The binder covers a largely helical surface of an archaeal winged helix DNA-binding domain-containing protein, where aliphatic and aromatic side chains lie among charged ones. It is a 66-residue minibinder with three helices.

Target sequence: MKDLILENILIRYKILGFLYLLNQENKRASFKEIVQKLSCSEVNINQQMKFLEEENLIIDIRMVNGKPLNIKITSEGQRLVEEIELQKKVKGKDIGKWLLINAPWIVQYLPQIIELIKKGGRS

Starting binder sequence: SERRRRRRKIKYLFLFAPFILKGEAEGESEEDIEILKILMVVFAESGGEPADKFADSIEEFLEENS

This is the structural model for those sequences.
């Protein structure tokens, strides 16, 4: 369950980023190109694309035989990617450790994290 | 509004993705990457007030580290 949720969110982000880069070159992508780029199942890609479309982050300009052939990132999707890119200035490990220190109400999940710290500390 | 809350949650869930992907590509600590993955999944599964508090904490981090 945890791995599936993680994978879906990462795939959504990868799709959005791929379409963002293509849009900078005034290019669009077919469904097949997205599947080839991410190398994961067509069913999963379709599910994540549906999520992104429902959130108005991507749009399918033309459907052929029930498959999206001309997919682009929307202006809202572009702004979202750009906001995230601005935040990459912070170190990733800093946000995780910061949250553990400064949001202690997450404490119900500490046993899992403490176990990981113990493993790393043994070496 | 509910739409604004949903968009904020999506944004901050996606914020974890580049840190995880960059960390894996650059060979960062497996423990640090796993903490990020756990936090992202916990956030994704959260709802209501707990999810709002999670998002608030992320905003506080960004304000203090921008």
């Amino acid at each position: 369950m945890k791995d599936l949720i993680l994978e879906n969110i990462l795939i959504r982000y990868k799709i959005l980023g791929f379409l963002y880069l293509l849009n900078q070159e005034n290019k669009r992508a077919s469904f097949k190109e997205i599947v080839q780029k991410l190398s994961c199942s067509e069913v999963n890609i379709n599910q994540q694309m549906k999520f992104l479309e429902e959130e108005n982050l991507i749009i399918d300009i033309r459907m052929v035989n029930g498959k999206p052939l001309n997919i682009k990132i929307t202006s809202e999707g572009q702004r979202l990617v750009e906001e995230i890119e601005l935040q990459k200035k912070v170190k990733g490990k800093d946000i995780g450790k910061w949250l553990l220190i400064n949001a202690p109400w997450i404490v119900q999940y500490l046993p899992q994290i403490i176990e990981l710290i113990k493993k790393g500390g043994r070496s | 509004s509910e739409r604004r809350r949903r968009r904020r949650k999506i944004k901050y869930l996606f914020l974890f993705a580049p840190f995880i992907l960059k960390g894996e590509a650059e060979g960062e600590s497996e423990e640090d990457i796993e903490i990020l993955k756990i936090l992202m999944v916990v956030f994704a599964e959260s709802g209501g007030e707990p999810a709002d508090k999670f998002a608030d904490s992320i905003e506080e981090f960004l304000e203090e580290n921008s």

Initially, binder helix 1 lies against target residues including Y13, E55 and I84, helix 2 meets target L6, I9 and G96, and helix 3 covers target W98 and W105. All structures and binding outcomes here are computed, and none has been measured.

## Design 1: I38N

Binding to the target under I38N is predicted to be preserved. In helix 2, asparagine rests against target I113 just as isoleucine does, suggesting that this contact does not require a hydrophobic side chain. The starting design remains the running best.

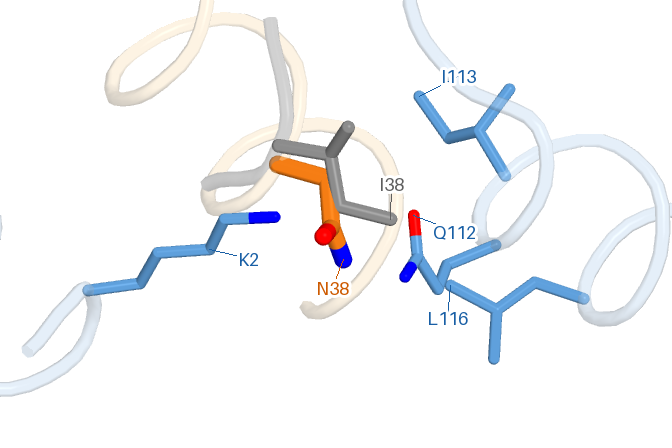
I38N, with the old side chain in gray, the new in orange, and target K2, Q112, I113 and L116 in blue. Each close-up shows one of several predicted models, with close polar atoms joined by dashes; the discussion ignores those that don't recur across predictions.

## Design 2: L15T, P50E, S66N

For predicted binding, L15T, P50E and S66N are together harmful. Position 15 in helix 1 loses its slight contact with target I95, while loop position 66 still has no steady partner. Binder E50 and S57 gain hydrogen bonds to target Y109 and W105, respectively, so the contacts do not readily explain the decline. The mutations are dropped.

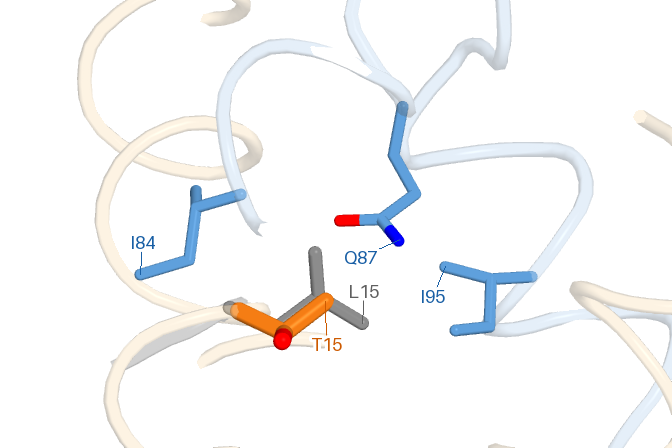
L15T beside target I84, Q87 and I95.

## Design 3: I38V, M40H, E60D

With I38V, M40H and E60D, the modelled interaction is severely undermined. The original residues meet target I113, L6 and I9, and W98, respectively, but the variant cannot be placed reliably and is discarded. A polar histidine may suit the aliphatic L6/I9 patch poorly, although its effect is not isolated.

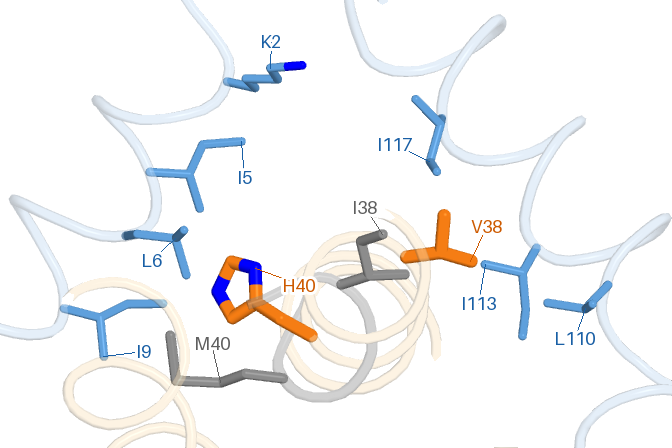
I38V and M40H with target L6, I9 and I113.

## Design 4: L15S, D32E, K53Q

Relative to the running best, the L15S, D32E and K53Q variant is expected to bind worse. Binder S15 gains a hydrogen bond to target Q87, and Q53 stays against target W105, but position 32 loses its salt bridge to target K97. That loss may contribute, and the set is not kept.

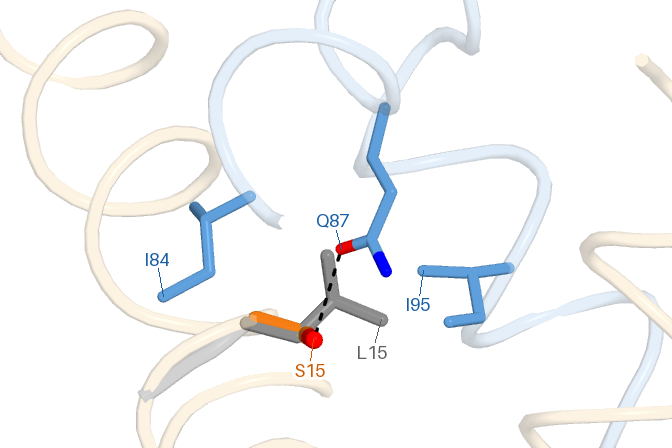
L15S near target I84, Q87 and I95.

## Design 5: I35L

The I35L variant is predicted to bind about as tightly as the running best. Both isomers reach from helix 2 to target G96 and L100, plausibly because their size and hydrophobicity match. I35 is retained.

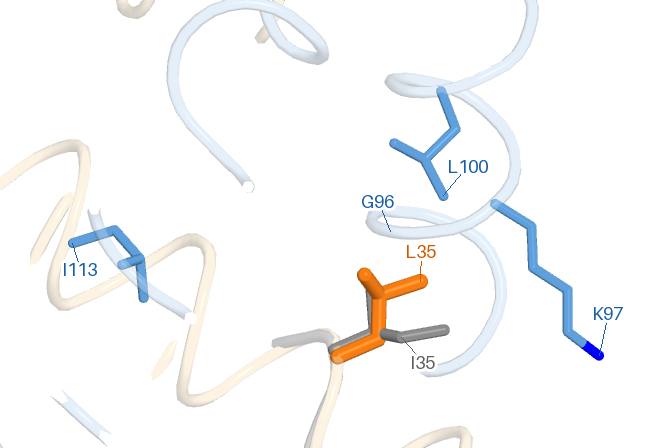
I35L among target G96, K97, L100 and I113.

## Design 6: I35V, L36H, N65W

Following I35V, L36H and N65W, computed binding is far weaker. The binder shifts: V35 moves to target I113 and I117, H36 loses leucine's light contact with target I95 and G96, and W65 meets target K2. Binder A17 and P18 both leave target Y13, so the new contacts appear to come at the expense of helix 1. None of the mutations is kept.

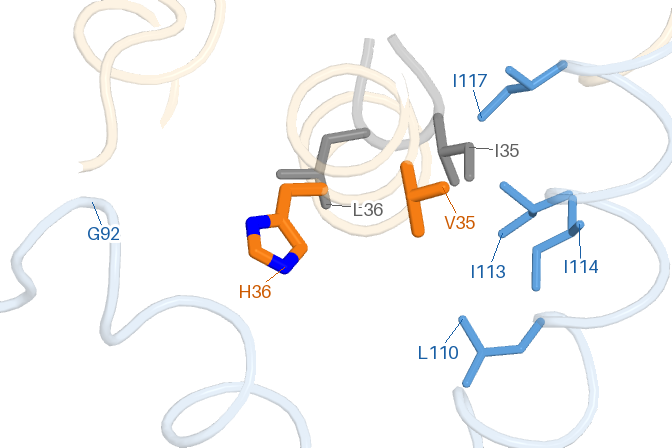
I35V and L36H near target G92, I113 and I117, with the old binder laid onto the new pose.

## Design 7: K11R, L15Q, F19Q

Binding under K11R, L15Q and F19Q is predicted to be greatly impaired. In the running best, K11 forms a salt bridge with target E83, and F19 lies against target K88, G92 and I95. The variant has no credible bound arrangement, perhaps because helix 1 loses two hydrophobic side chains, and it is set aside.

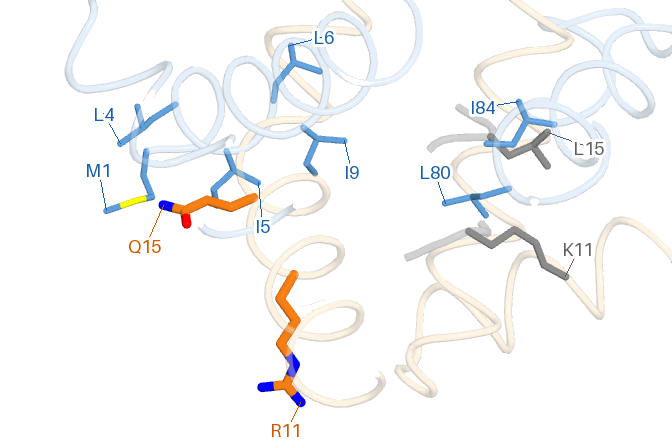
K11R and L15Q overlaid on the earlier pose, with target I5, I9, L80 and I84.

## Design 8: R6L, F19Y, K53E

For modelled binding, R6L, F19Y and K53E are very harmful. They remove the charge paired with target E55, add a hydroxyl to the ring near target G92, and reverse the charge beside target W105. No reliable complex emerges to distinguish these effects, and all three are rejected.

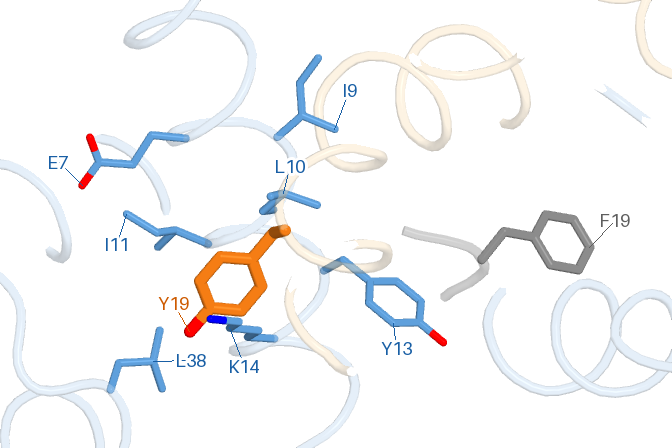
F19Y overlaid on the earlier pose, with target I9, L10, Y13 and K14.

## Design 9: K53D

Due to K53D alone, the predicted interaction is severely undermined. Lysine in helix 3 lies against target W105, whereas the aspartate variant cannot be positioned with confidence. A long, positive side chain probably suits the electron-rich indole better than a short, negative one. K53 stays.

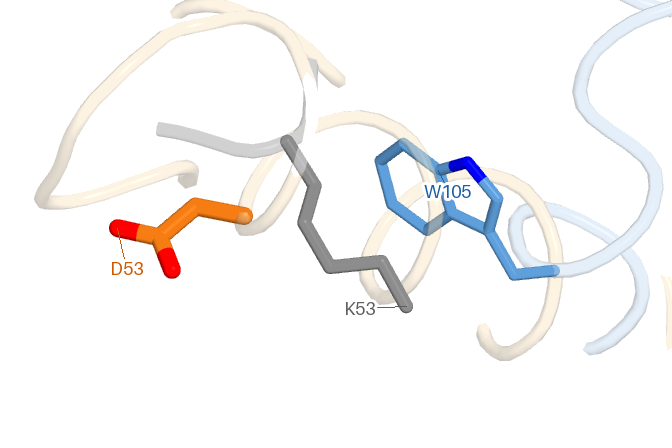
K53D overlaid on the earlier pose, beside target W105.

## Design 10: L15R

Relative to the running best, L15R is expected to bind far worse. Leucine only grazes target I84, Q87 and I95, yet arginine leaves the binder without a dependable placement. A long, charged side chain may be hard to accommodate near these isoleucines. L15 stays.

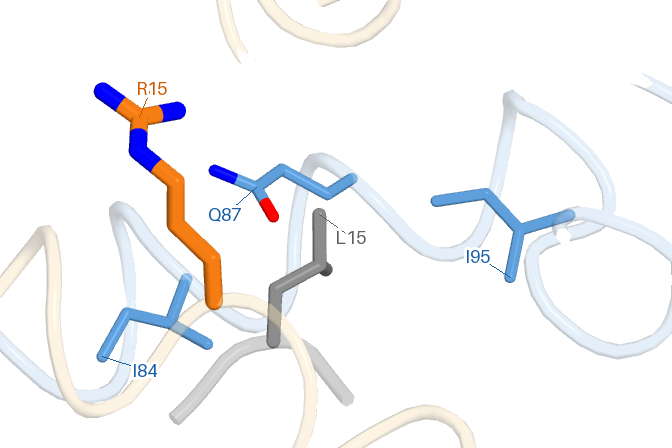
L15R with target I84, Q87 and I95.

## Design 11: F54M

The complex with the F54M variant is computed to be much less tight than the running best. Phenylalanine in helix 3 contacts target I106, and with methionine no convincing bound structure results. Hydrophobicity alone seems insufficient to replace the rigid ring, and F54 is retained.

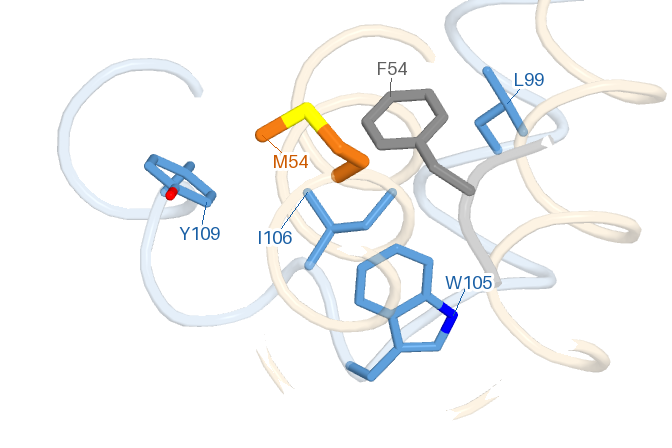
F54M overlaid on the earlier pose, with target L99, W105, I106 and Y109.

## Design 12: L36I

Following L36I, the binder is predicted to bind more strongly. Leucine in helix 2 only brushes target I95 and G96, while isoleucine settles against target G92 and K93. Branching nearer the backbone may fit this glycine-containing surface better. Elsewhere, binder L15 and I20 gain packing with target I95 and L10, respectively, although binder P18 leaves target K88. This design becomes the running best.

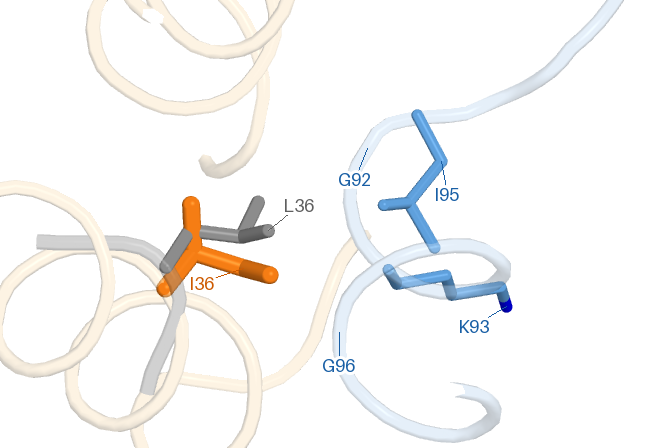
L36I beside target G92, K93, I95 and G96.

## Design 13: E60A

Binding under E60A is preserved in the prediction. Alanine in helix 3 gives up most of the contact with target W98, and binder I36 loses that with target K93, suggesting that neither is essential. E60A is not carried forward.

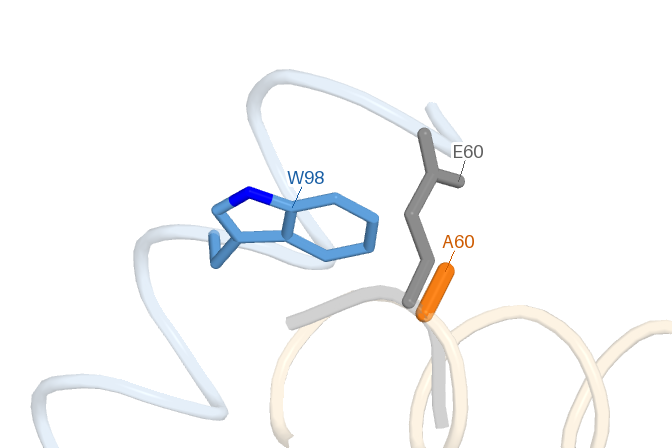
E60A next to target W98.

## Design 14: K11Y, V42Y, E45V

For predicted binding, K11Y, V42Y and E45V are strongly detrimental. Binder Y11 reaches target I84 but cannot keep the salt bridge to target E83. Position 42 moves from target Y109 to I113, L116 and I117, and V45 retains little contact with target I5. Added bulk and lost charge pairing may both contribute, and the set is dropped.

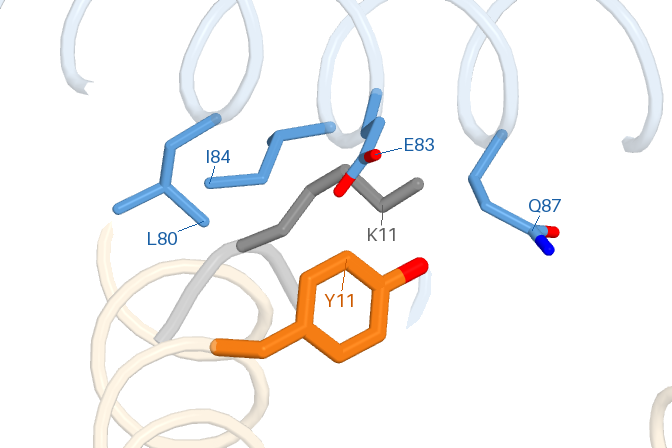
K11Y among target L80, E83, I84 and Q87.

## Design 15: P18M, M40L, K53R

With P18M, M40L and K53R, the modelled interaction is reinforced. Where proline in helix 1 meets only target Y13, methionine also reaches target I84, Q87 and K88. Binder L40 maintains the contact with target L6 and I9, and R53 that with target W105. Methionine's reach is a plausible cause, but no mutation is tested alone. All three join L36I in the running best.

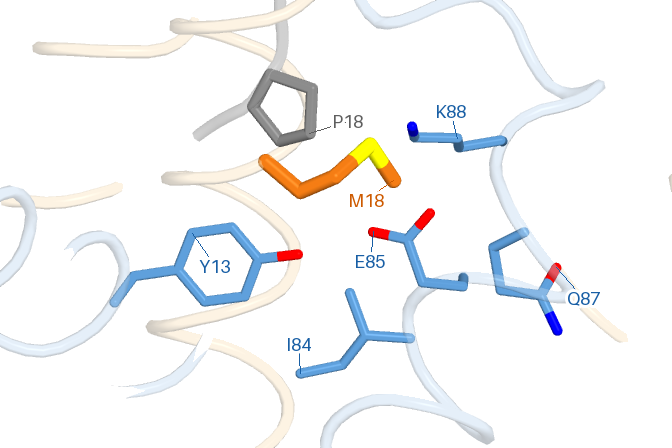
P18M with target Y13, I84, Q87 and K88.

## Design 16: L15T

Relative to the running best, L15T is expected to bind about the same. Threonine contacts target Q87 as leucine does, so a compact polar residue appears tolerable in this background. L15 is retained.

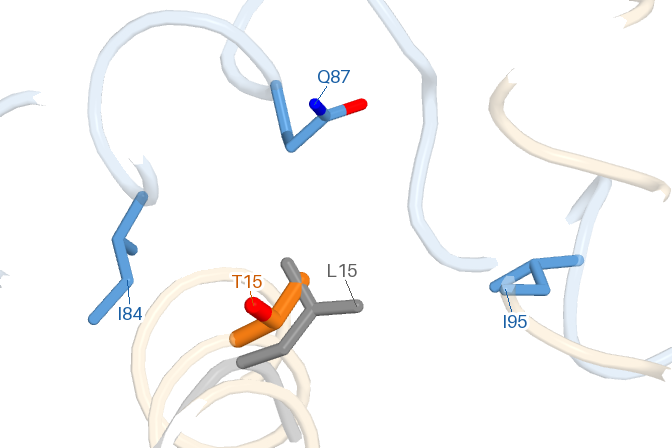
L15T near target I84, Q87 and I95.

## Design 17: K11G, L13A, L40I

The K11G, L13A and L40I variant is predicted to bind far less tightly than the running best. Binder G11 has no salt bridge to target E83, A13 scarcely reaches target I9, and I40 keeps target I9 but loses L6. The binder shifts, possibly because support is removed from two helices at once. The mutations are discarded.

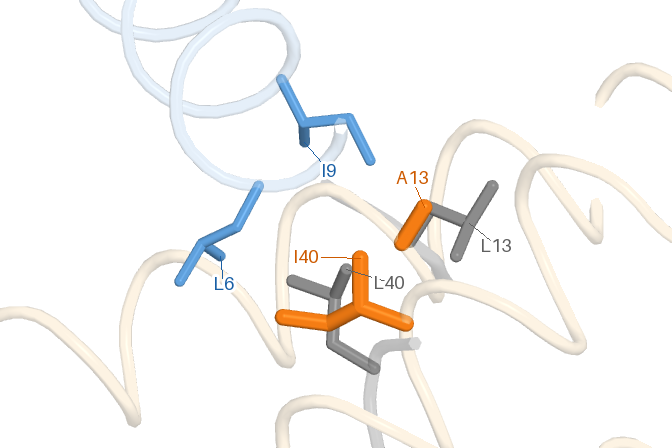
L40I and L13A beside target L6 and I9.

## Design 18: R7S, F14T, F19G

Following R7S, F14T and F19G, computed binding is weaker. All three shorten helix 1 side chains. Position 7 loses its salt bridges to target E55 and E76, T14 keeps only target Y13 and I84 from phenylalanine's broad pocket, and G19 largely withdraws from the stretch between target V90 and I95. Any of these losses could matter, and the set is not kept.

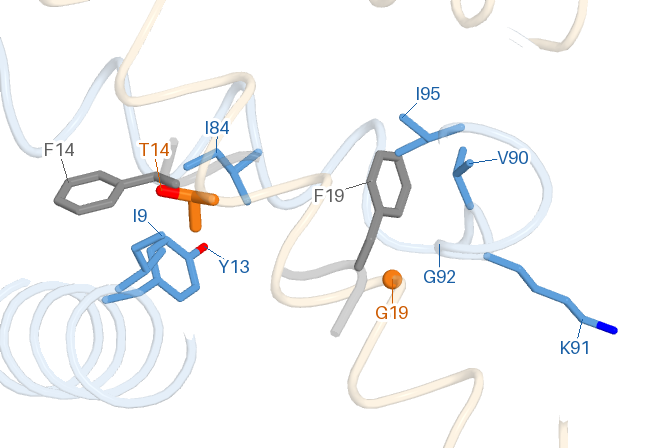
F14T and F19G with target I9, Y13, I84, G92 and I95.

## Design 19: S66N

Binding under S66N is predicted to be essentially unchanged. The terminal residue trades a hydrogen bond to target Q87 for glancing contacts with target Q87 and K89, and S66 is retained. Since L15T is also neutral alone, P50E may explain design 2, although the backgrounds differ.

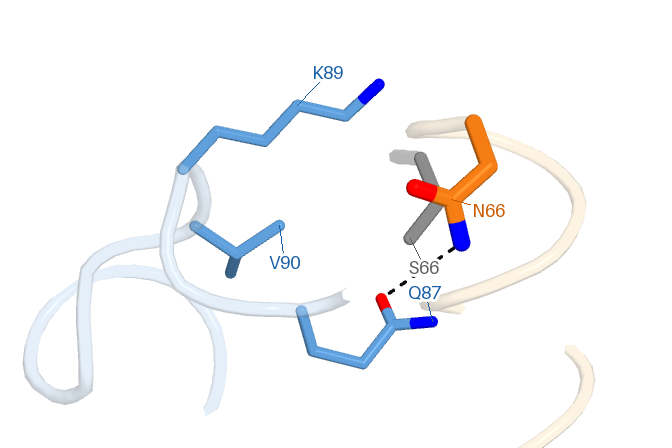
S66N near target Q87, K89 and V90.

## Final design and target preferences

The overall best is design 15, carrying P18M, L36I, M40L and K53R. It is predicted to bind far better than the starting design, with a confidently modelled interface.

Final binder sequence: SERRRRRRKIKYLFLFAMFILKGEAEGESEEDIEIIKILLVVFAESGGEPADRFADSIEEFLEENS

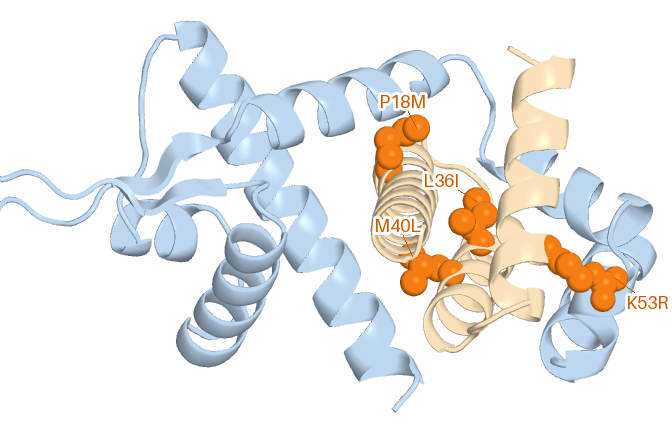
The final complex, with the target in pale blue, the binder in pale orange and the mutated side chains as orange spheres.

The predictions favor a hydrophobic face on helix 1, with F14 in the pocket around target Y13, L80 and I84, M18 extending to target K88, and F19 against target G92 and I95. Positive side chains at binder positions 6, 7 and 11 complement target E55, E76 and E83. These preferences rest on contacts and combined mutations.

In helix 2, the predictions favor isoleucine at 36 against target G92, and leucine or methionine at 40 against target L6 and I9. In helix 3, they favor lysine or arginine at 53 beside target W105, and phenylalanine at 54 against target I106. The single mutations L15T, I35L, I38N, E60A and S66N are tolerated without gain. The clearest things to avoid are arginine at 15, aspartate at 53 and methionine at 54, along with shortening several interface side chains at once.